# Editing an antibody Fv against a PadR family regulator

The surface this antibody covers, on a PadR family transcriptional regulator from Cyanophyceae, is mostly helical. It mixes tyrosines with polar and charged side chains, and is bordered by strands and loops. All structures and outcomes described here come from computation, and none has been checked in the laboratory.

Target sequence: MALSHAILAAINDCPCSGYDLAKRFDGSVGFFWNATHQQIYRELTKLEEQSQLDARLVQQEHRPDKKIYTLTSKGEETLRSWIE

Starting antibody: VH: QVQLVQSGAEVKKPGASVKVSCKASGYTSDLADVHWVRQAPGQGLEWMGTISIYSGEANYAQKFQGRVSMTRDTSTSTVYMELSSLRYEDTAVYYCARMEVEEVVYSPPNNFILTVYWGQGTLVTVSS VL: QSVLTQPASVSGSPGQSITISCTGTSSDLGDDNGVSWYQQHPGKAPKLMIYEVSQRPSGVSSRFSGSKSGNTASLTISGLQAEDEADYYCFSELNTSNMVFGGGTKLTVL

Here is the predicted structure of the unmutated complex.
Amino acid sequence: MALSHAILAAINDCPCSGYDLAKRFDGSVGFFWNATHQQIYRELTKLEEQSQLDARLVQQEHRPDKKIYTLTSKGEETLRSWIE
Amino acid sequence: QVQLVQSGAEVKKPGASVKVSCKASGYTSDLADVHWVRQAPGQGLEWMGTISIYSGEANYAQKFQGRVSMTRDTSTSTVYMELSSLRYEDTAVYYCARMEVEEVVYSPPNNFILTVYWGQGTLVTVSS
Amino acid sequence: QSVLTQPASVSGSPGQSITISCTGTSSDLGDDNGVSWYQQHPGKAPKLMIYEVSQRPSGVSSRFSGSKSGNTASLTISGLQAEDEADYYCFSELNTSNMVFGGGTKLTVL
Repeated sequence: MALSHAILAAINDCPCSGYDLAKRFDGSVGFFWNATHQQIYRELTKLEEQSQLDARLVQQEHRPDKKIYTLTSKGEETLRSWIE
Repeated sequence: QVQLVQSGAEVKKPGASVKVSCKASGYTSDLADVHWVRQAPGQGLEWMGTISIYSGEANYAQKFQGRVSMTRDTSTSTVYMELSSLRYEDTAVYYCARMEVEEVVYSPPNNFILTVYWGQGTLVTVSS
Repeated sequence: QSVLTQPASVSGSPGQSITISCTGTSSDLGDDNGVSWYQQHPGKAPKLMIYEVSQRPSGVSSRFSGSKSGNTASLTISGLQAEDEADYYCFSELNTSNMVFGGGTKLTVL
């Protein structure tokens, strides 16, 4: 499985920011998917450019706003075809 | 600002090992990977491997598999690179490079900012 | 075996534009790979000039720009100045175990 598959699966499980995703890769996901933080963010950029992810701003009290990634219909189809 | 201070120069005999330290001070990001890069006299840069600060997991260039070990000590904010079975061609300046990533929210198409901090370098000389 | 090929040297006059090339295979420099450029003055640690093909870090002059077409990445320096005289390295990463520097290019400002 490629890094893109791991990212799509992780975001499908729980939409999150790139920071949260990177921390998840440092934790339990990183056990199976070894990647640098730069590689994770590069892949997020690629998936967004390919319209497999959307991102939107979420305002936070007392913290900088954050960007939350979710799968698009295309991203869901891609993930489903790999799982099958 | 983050500063990286490396251990001092070393002279080693062939067959010995060397362990170089790289200590970070100042405000550091949670999202950091440390790379080790060496440069033989008059030569170019050579990537040796990377270690994740959080997980402590290291990955090595194939050339160094079996001879290199990278570790970190979170309590002292220090990473280490140990190179064993030294040869004359291992004579080089060894650099640590801390790569920190910061997520960008408001500046499409940019997704992140990369900042790279370098240690001052550690000369390791392998000589009889 | 990953190899990034750079010219050994490039020269230019003050005020000119010069381009340093970095050529590899599609596995080393394809669309999925990030490319960085590092400047190194004699006796100093390298400095990041460009990352992710074309992104400029804070504090780096807009005279430096990067691009990639096919399997060739390029660093362009416009308005060449004496302090630009240095060695320049491209760097590419495929995964956590396969990262590589180019051989380096010595830039001379005449």

Numbering runs sequentially along each chain, rather than by an antibody scheme. Binder residues are marked VH or VL, and unmarked residues belong to the target.

At the start, CDR-H3 stretches from Gln38 and Tyr41 to Leu57 and Asp65, CDR-H1 covers Tyr19 and His37, and acidic VL residues meet Arg42 and Lys46. Each variant is built from and compared with the best design so far, called the reference.

## VL Met99Thr

VL Met99, in CDR-L3, only grazes Thr36 and Gln39. Shortening it to threonine is predicted to be harmless, and the reference stays. The threonine makes no lasting contact and VL Glu93 loses its hydrogen bond to Gln39, suggesting that these contacts contribute little.

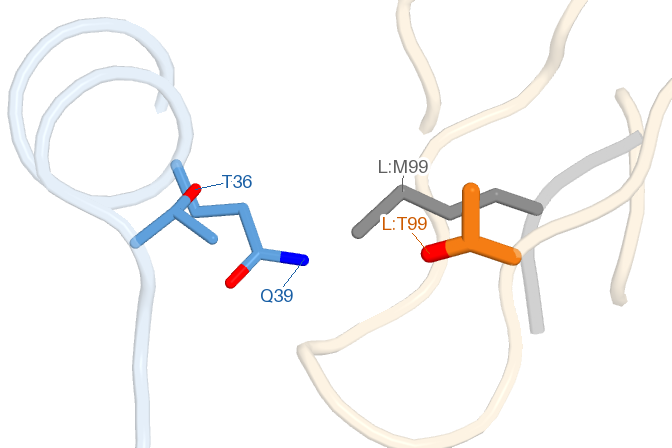
VL Met99Thr beside Thr36 and Gln39, with the old side chain gray, the new one orange and target residues blue. Throughout, dashed lines are the polar contacts of just the one model drawn; the text follows the consensus of the predictions, so the two can differ.

## VH Val105Ser

VH Val105, in CDR-H3, rests against Asp65 and Lys66. With serine there, the variant ties with the reference in silico. Serine touches Leu57 instead, while VH Tyr106 exchanges its hydrogen bond to Asp65 for a backbone bond to Lys67. The loop seems able to resettle.

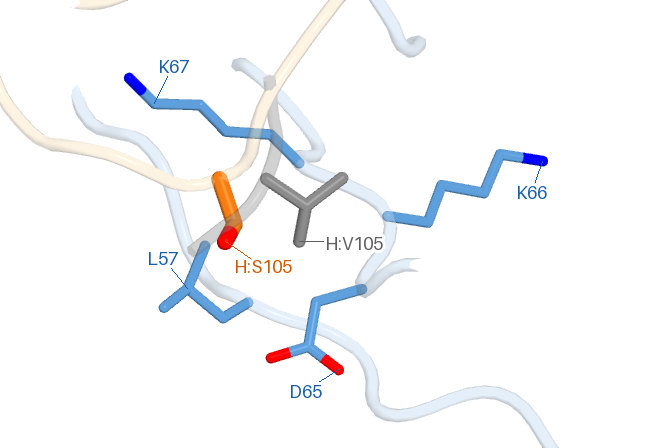
VH Val105Ser with target Leu57, Asp65, Lys66 and Lys67.

## VH Glu57Leu, VH Val105Arg and VL Asn95Arg

Along with the same valine, this variant replaces two hydrogen-bonding residues: VH Glu57 in CDR-H2, bonded to Asn34, and VL Asn95 in CDR-L3, whose backbone bonds to Gln39. The calculation shows no clear preference. Both bonds disappear, but VH Arg105 lies against Leu57 and Pro64 and bonds to the Asp65 backbone, so gains may offset losses.

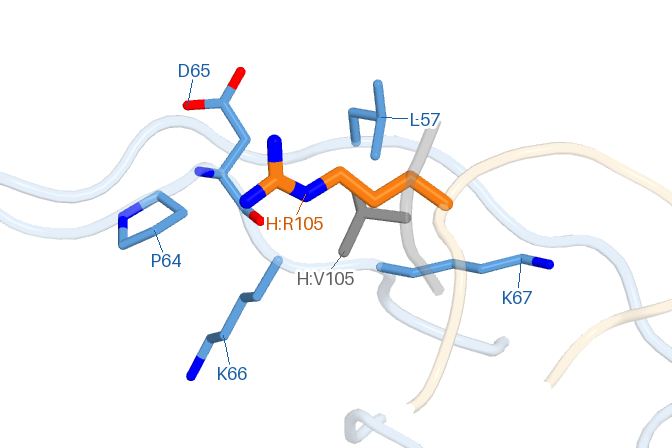
VH Val105Arg with target Leu57, Pro64 and Asp65.

## VH Ala32Leu, VH Tyr54Phe and VH Glu103Val

VH Ala32 in CDR-H1 brushes His37, and VH Tyr54 in CDR-H2 leans on Asp26. VH Glu103 in CDR-H3 touches Tyr41 and hydrogen-bonds to the Gly18 backbone. Editing all three brings a large predicted loss. No reliable pose emerges, so new contacts cannot be read. Valine's inability to keep the Gly18 bond is one plausible cause, though the edits cannot be separated.

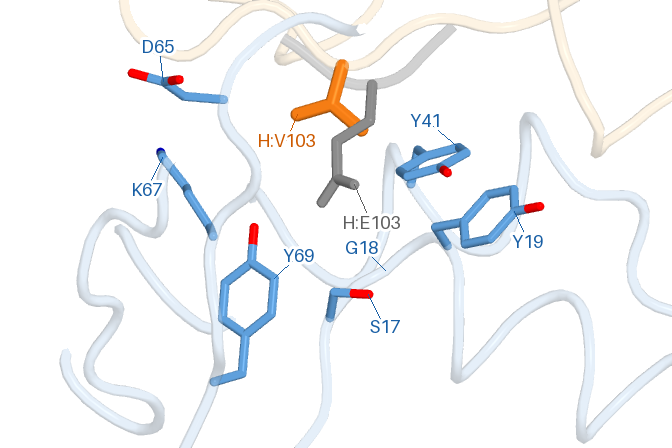
VH Glu103Val with target Gly18, Tyr19 and Tyr41.

## VH Leu31Ile

VH Leu31, in CDR-H1, nestles among Tyr19, Ala22, Lys23 and His37. Its isomer isoleucine is computed to be neutral. It keeps all of these but Ala22, apparently enough nonpolar coverage for this patch.

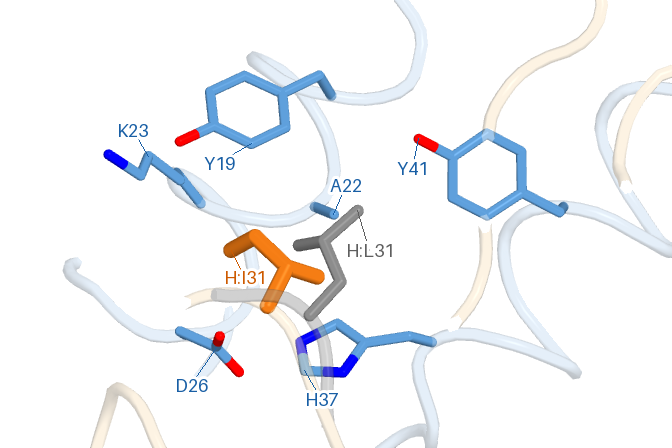
VH Leu31Ile with target Tyr19, Ala22, Lys23 and His37.

## VH Leu31His

Histidine puts a polar ring among the same four neighbors of VH Leu31. This variant also matches the reference in silico. The ring touches all four, while hydrogen bonds elsewhere are both made and broken. Filling the space may matter more than strict hydrophobicity.

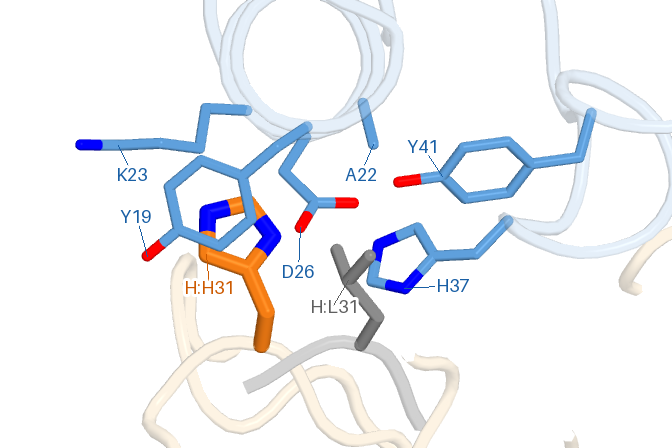
VH Leu31His among target Tyr19, Ala22, Lys23 and His37.

## VH Glu103Tyr

Here VH Glu103, the partner of Gly18 and Tyr41, changes alone. Tyrosine is strongly disfavored by the calculation, and the complex cannot be placed with confidence. A carboxylate suits the exposed backbone amides near the start of a helix, a role that neither tyrosine nor valine is likely to fill.

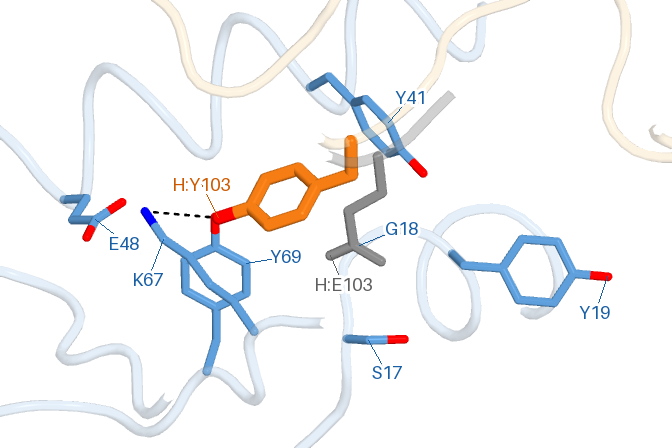
VH Glu103Tyr with target Ser17, Gly18, Tyr19 and Tyr41.

## VH Asn111Trp

VH Asn111, in CDR-H3, hydrogen-bonds to Thr45, Tyr69 and the Tyr41 backbone. The tryptophan variant underperforms in silico. Its pose is too uncertain to interpret, but a bulky indole probably cannot reproduce the small amide's bonding in this space.

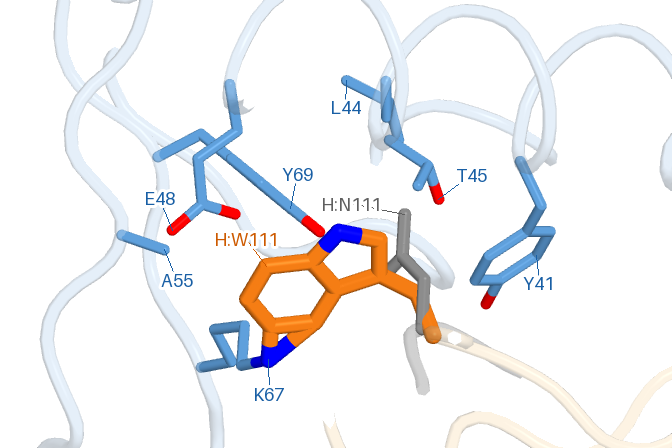
VH Asn111Trp with target Tyr41, Thr45, Glu48 and Tyr69.

## VH Asp30Pro

VH Asp30, in CDR-H1, forms a hydrogen bond with Tyr19. Proline produces no appreciable predicted change. It has no stable target contact, so that bond appears dispensable. The starting design remains the reference.

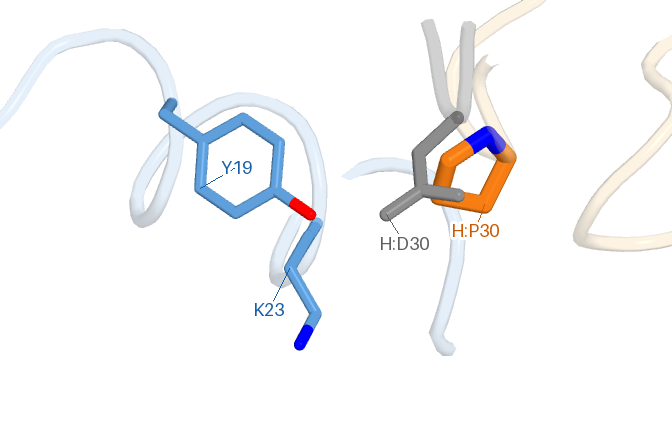
VH Asp30Pro with target Tyr19 and Lys23.

## VH Met99Tyr, VH Val104Leu and VH Val105Leu

Three CDR-H3 side chains grow. VH Met99 skims Gln38, VH Val104 skims Lys67, and VH Val105 sits on Asp65 and Lys66. The variant outperforms the reference in silico and replaces it.

VH Leu105 adds Leu57 to the valine's contacts, the VH Leu104 backbone bonds to Lys67, and VH Tyr99 still hardly reaches Gln38. Better nonpolar packing near the strands is a reasonable explanation, but no single edit can take the credit.

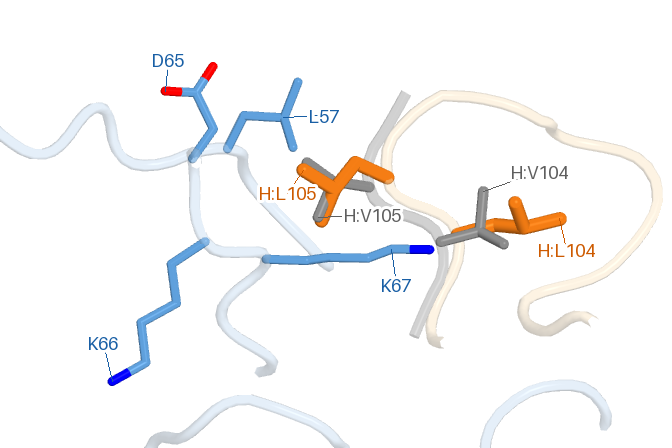
VH Val105Leu and VH Val104Leu with target Leu57, Asp65, Lys66 and Lys67.

## VL Met99Tyr

VL Met99, at the fringe of Thr36 and Gln39, now becomes tyrosine. The edit is computed to make little difference and is not kept. Tyrosine hydrogen-bonds to both residues, but VH Leu104 and VL Thr96 lose their bonds to Lys67 and Asn34. New bonds can apparently be cancelled by losses elsewhere.

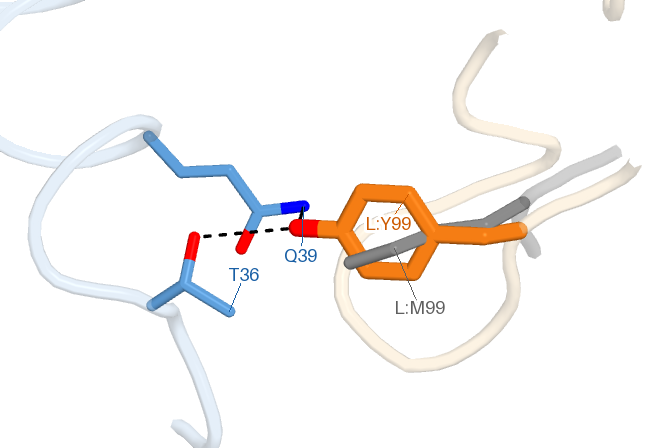
VL Met99Tyr with target Thr36 and Gln39.

## VL Asn33Thr

VL Asn33, in CDR-L1, has a glancing contact with Arg42. Threonine is predicted to be harmless, leaving the reference unchanged. It does not engage the target steadily, and there is probably little here to lose.

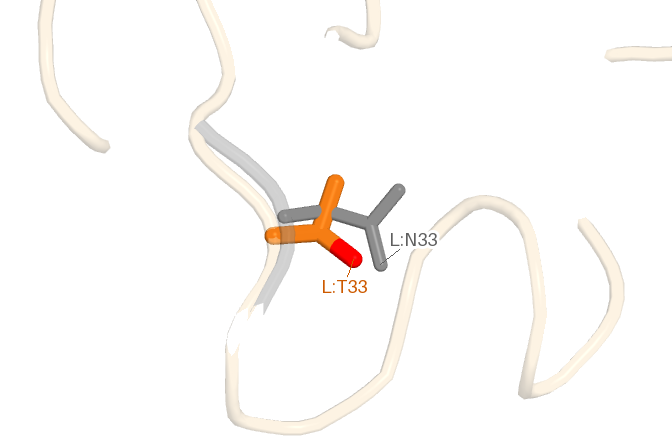
VL Asn33Thr, with no target residue near enough to draw.

## VL Glu93Asp

VL Glu93, in CDR-L3, forms a salt bridge with Arg42. Aspartate retains the charge on a side chain one carbon shorter. The edit is predicted to be helpful and is carried forward. The bridge survives, and the residue's backbone now bonds to Gln39. The shorter acid may seat the loop better, even though VL Asp32 ends up near the similarly charged Glu43.

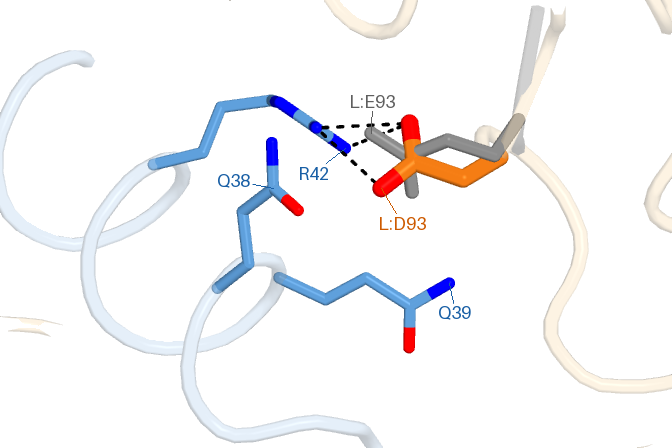
VL Glu93Asp with target Gln38, Gln39 and Arg42.

## VH Glu57Asn, VH Asn110Gln and VH Phe112Trp

In this reference, VH Glu57 only brushes Asp26 and Asn34. In CDR-H3, VH Asn110 grazes Thr45, while VH Phe112 lies across Gln38, Tyr41 and Arg42. Together the edits give a predicted gain, and the variant becomes the reference.

VH Trp112 preserves that packing and adds hydrogen bonds to Thr45 and the Tyr41 backbone, as VH Asn111 lets go of Thr45. The other two new residues make little contact. Tryptophan's larger ring and NH donor are thus a likely cause, though the edit is not tested alone.

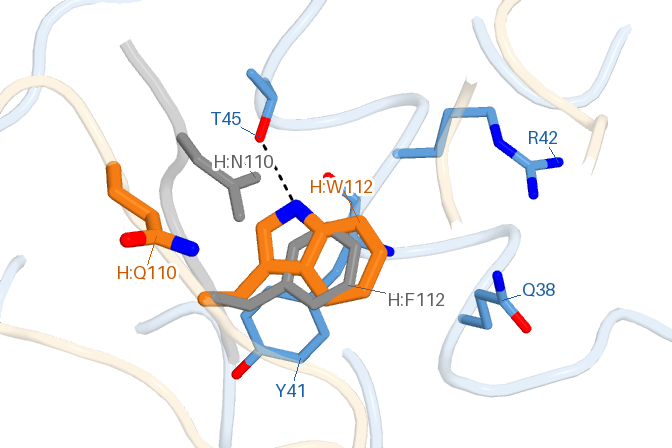
VH Phe112Trp and VH Asn110Gln with target Gln38, Tyr41, Arg42 and Thr45.

## VH Tyr99Trp, VH Tyr106Asp and VL Gly34Gln

VH Tyr99 lightly touches Gln38, as VL Gly34 in CDR-L1 does Arg42. VH Tyr106 covers Leu57 and Asp65 and hydrogen-bonds to the latter. The combination is computed to be highly unfavorable.

VH Trp99 and VL Gln34 press closer to their partners, but VH Asp106 keeps only a faint contact with Leu57. Replacing an aromatic ring with an acid near Asp65 could explain the loss. So could crowding by the larger residues, since VH Leu114 leaves Gln38.

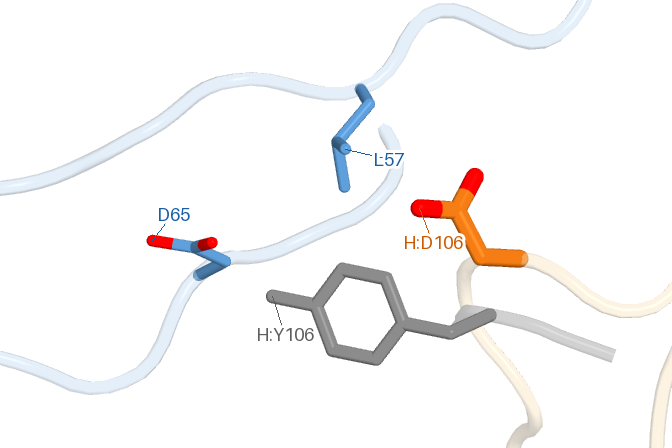
VH Tyr106Asp with target Leu57 and Asp65.

## VH Asn57Thr, VH Trp112Phe and VH Leu114Tyr

VH Asn57 skirts Gly30 and Asn34, VH Trp112 grips the helix from Gln38 to Thr45, and VH Leu114 in CDR-H3 contacts Gln38. This set is predicted to be harmful. VH Thr57 stays marginal, VH Phe112 touches only Tyr41, and VH Tyr114 still meets Gln38, which loses its bond to VL Glu52. The missing indole bonds may be responsible, although the tyrosine could contribute.

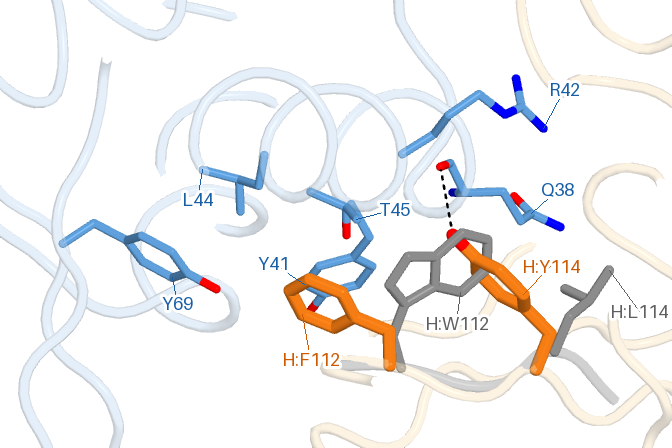
VH Trp112Phe and VH Leu114Tyr with target Gln38, Tyr41, Arg42 and Thr45.

## VL Asp32Leu

VL Asp32, in CDR-L1, pairs with Lys46 but also lies near Glu43. Leucine is neither favored nor disfavored by the calculation, and is not adopted. It makes no persistent contact, so removing an attraction and a repulsion together may balance out.

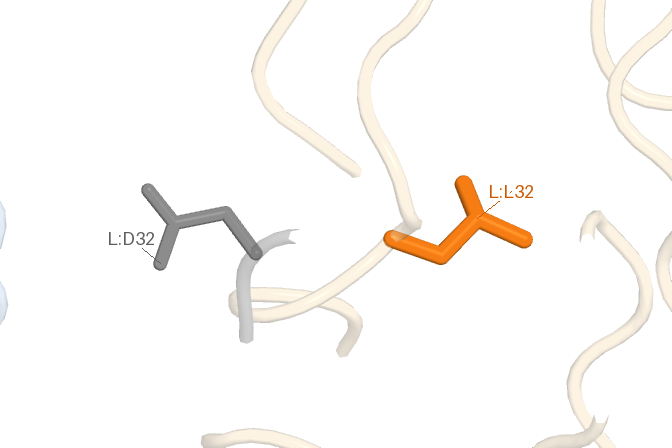
VL Asp32Leu, with the old binder overlaid on the new pose and no target residue near enough to draw.

## The resulting design

The best design carries VH Glu57Asn, VH Met99Tyr, VH Val104Leu, VH Val105Leu, VH Asn110Gln, VH Phe112Trp and VL Glu93Asp. It outperforms the start in silico by a wide margin, and its interface is modelled with confidence.

Final antibody: VH: QVQLVQSGAEVKKPGASVKVSCKASGYTSDLADVHWVRQAPGQGLEWMGTISIYSGNANYAQKFQGRVSMTRDTSTSTVYMELSSLRYEDTAVYYCARYEVEELLYSPPQNWILTVYWGQGTLVTVSS VL: QSVLTQPASVSGSPGQSITISCTGTSSDLGDDNGVSWYQQHPGKAPKLMIYEVSQRPSGVSSRFSGSKSGNTASLTISGLQAEDEADYYCFSDLNTSNMVFGGGTKLTVL

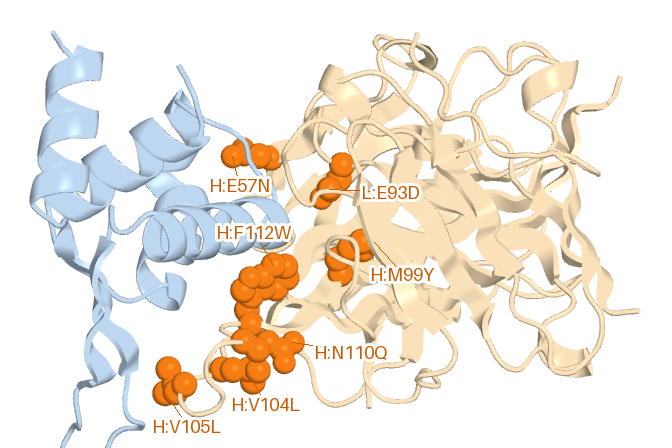
The final complex, with the target pale blue, the binder pale orange and side chains that differ from the start as orange spheres.

## What this target wants from a binder

The predictions favor a binder centered on the helix bearing His37, Gln38, Tyr41 and Arg42. VH Val101, VH Trp112 and VH Leu114 supply nonpolar surface there, with the tryptophan also hydrogen-bonding, and VH Asp33 bonds to His37. Arg42 is met by acids at VL 52 and VL 93, with aspartate preferred at the latter.

Around this center, the models favor glutamate at VH 103 for the Gly18 backbone and a small polar residue at VH 111. Leucine and tyrosine at VH 105 and VH 106 appear to suit the Leu57 and Asp65 patch, although that evidence comes from combined edits. VH 30, VH 31, VL 32, VL 33 and VL 99 tolerate the replacements tried, without predicted gain.

The calculations argue most directly against a bulky aromatic at VH 103 or VH 111. They also disfavor combinations that put valine at VH 103, place an acid at VH 106 or remove the tryptophan at VH 112.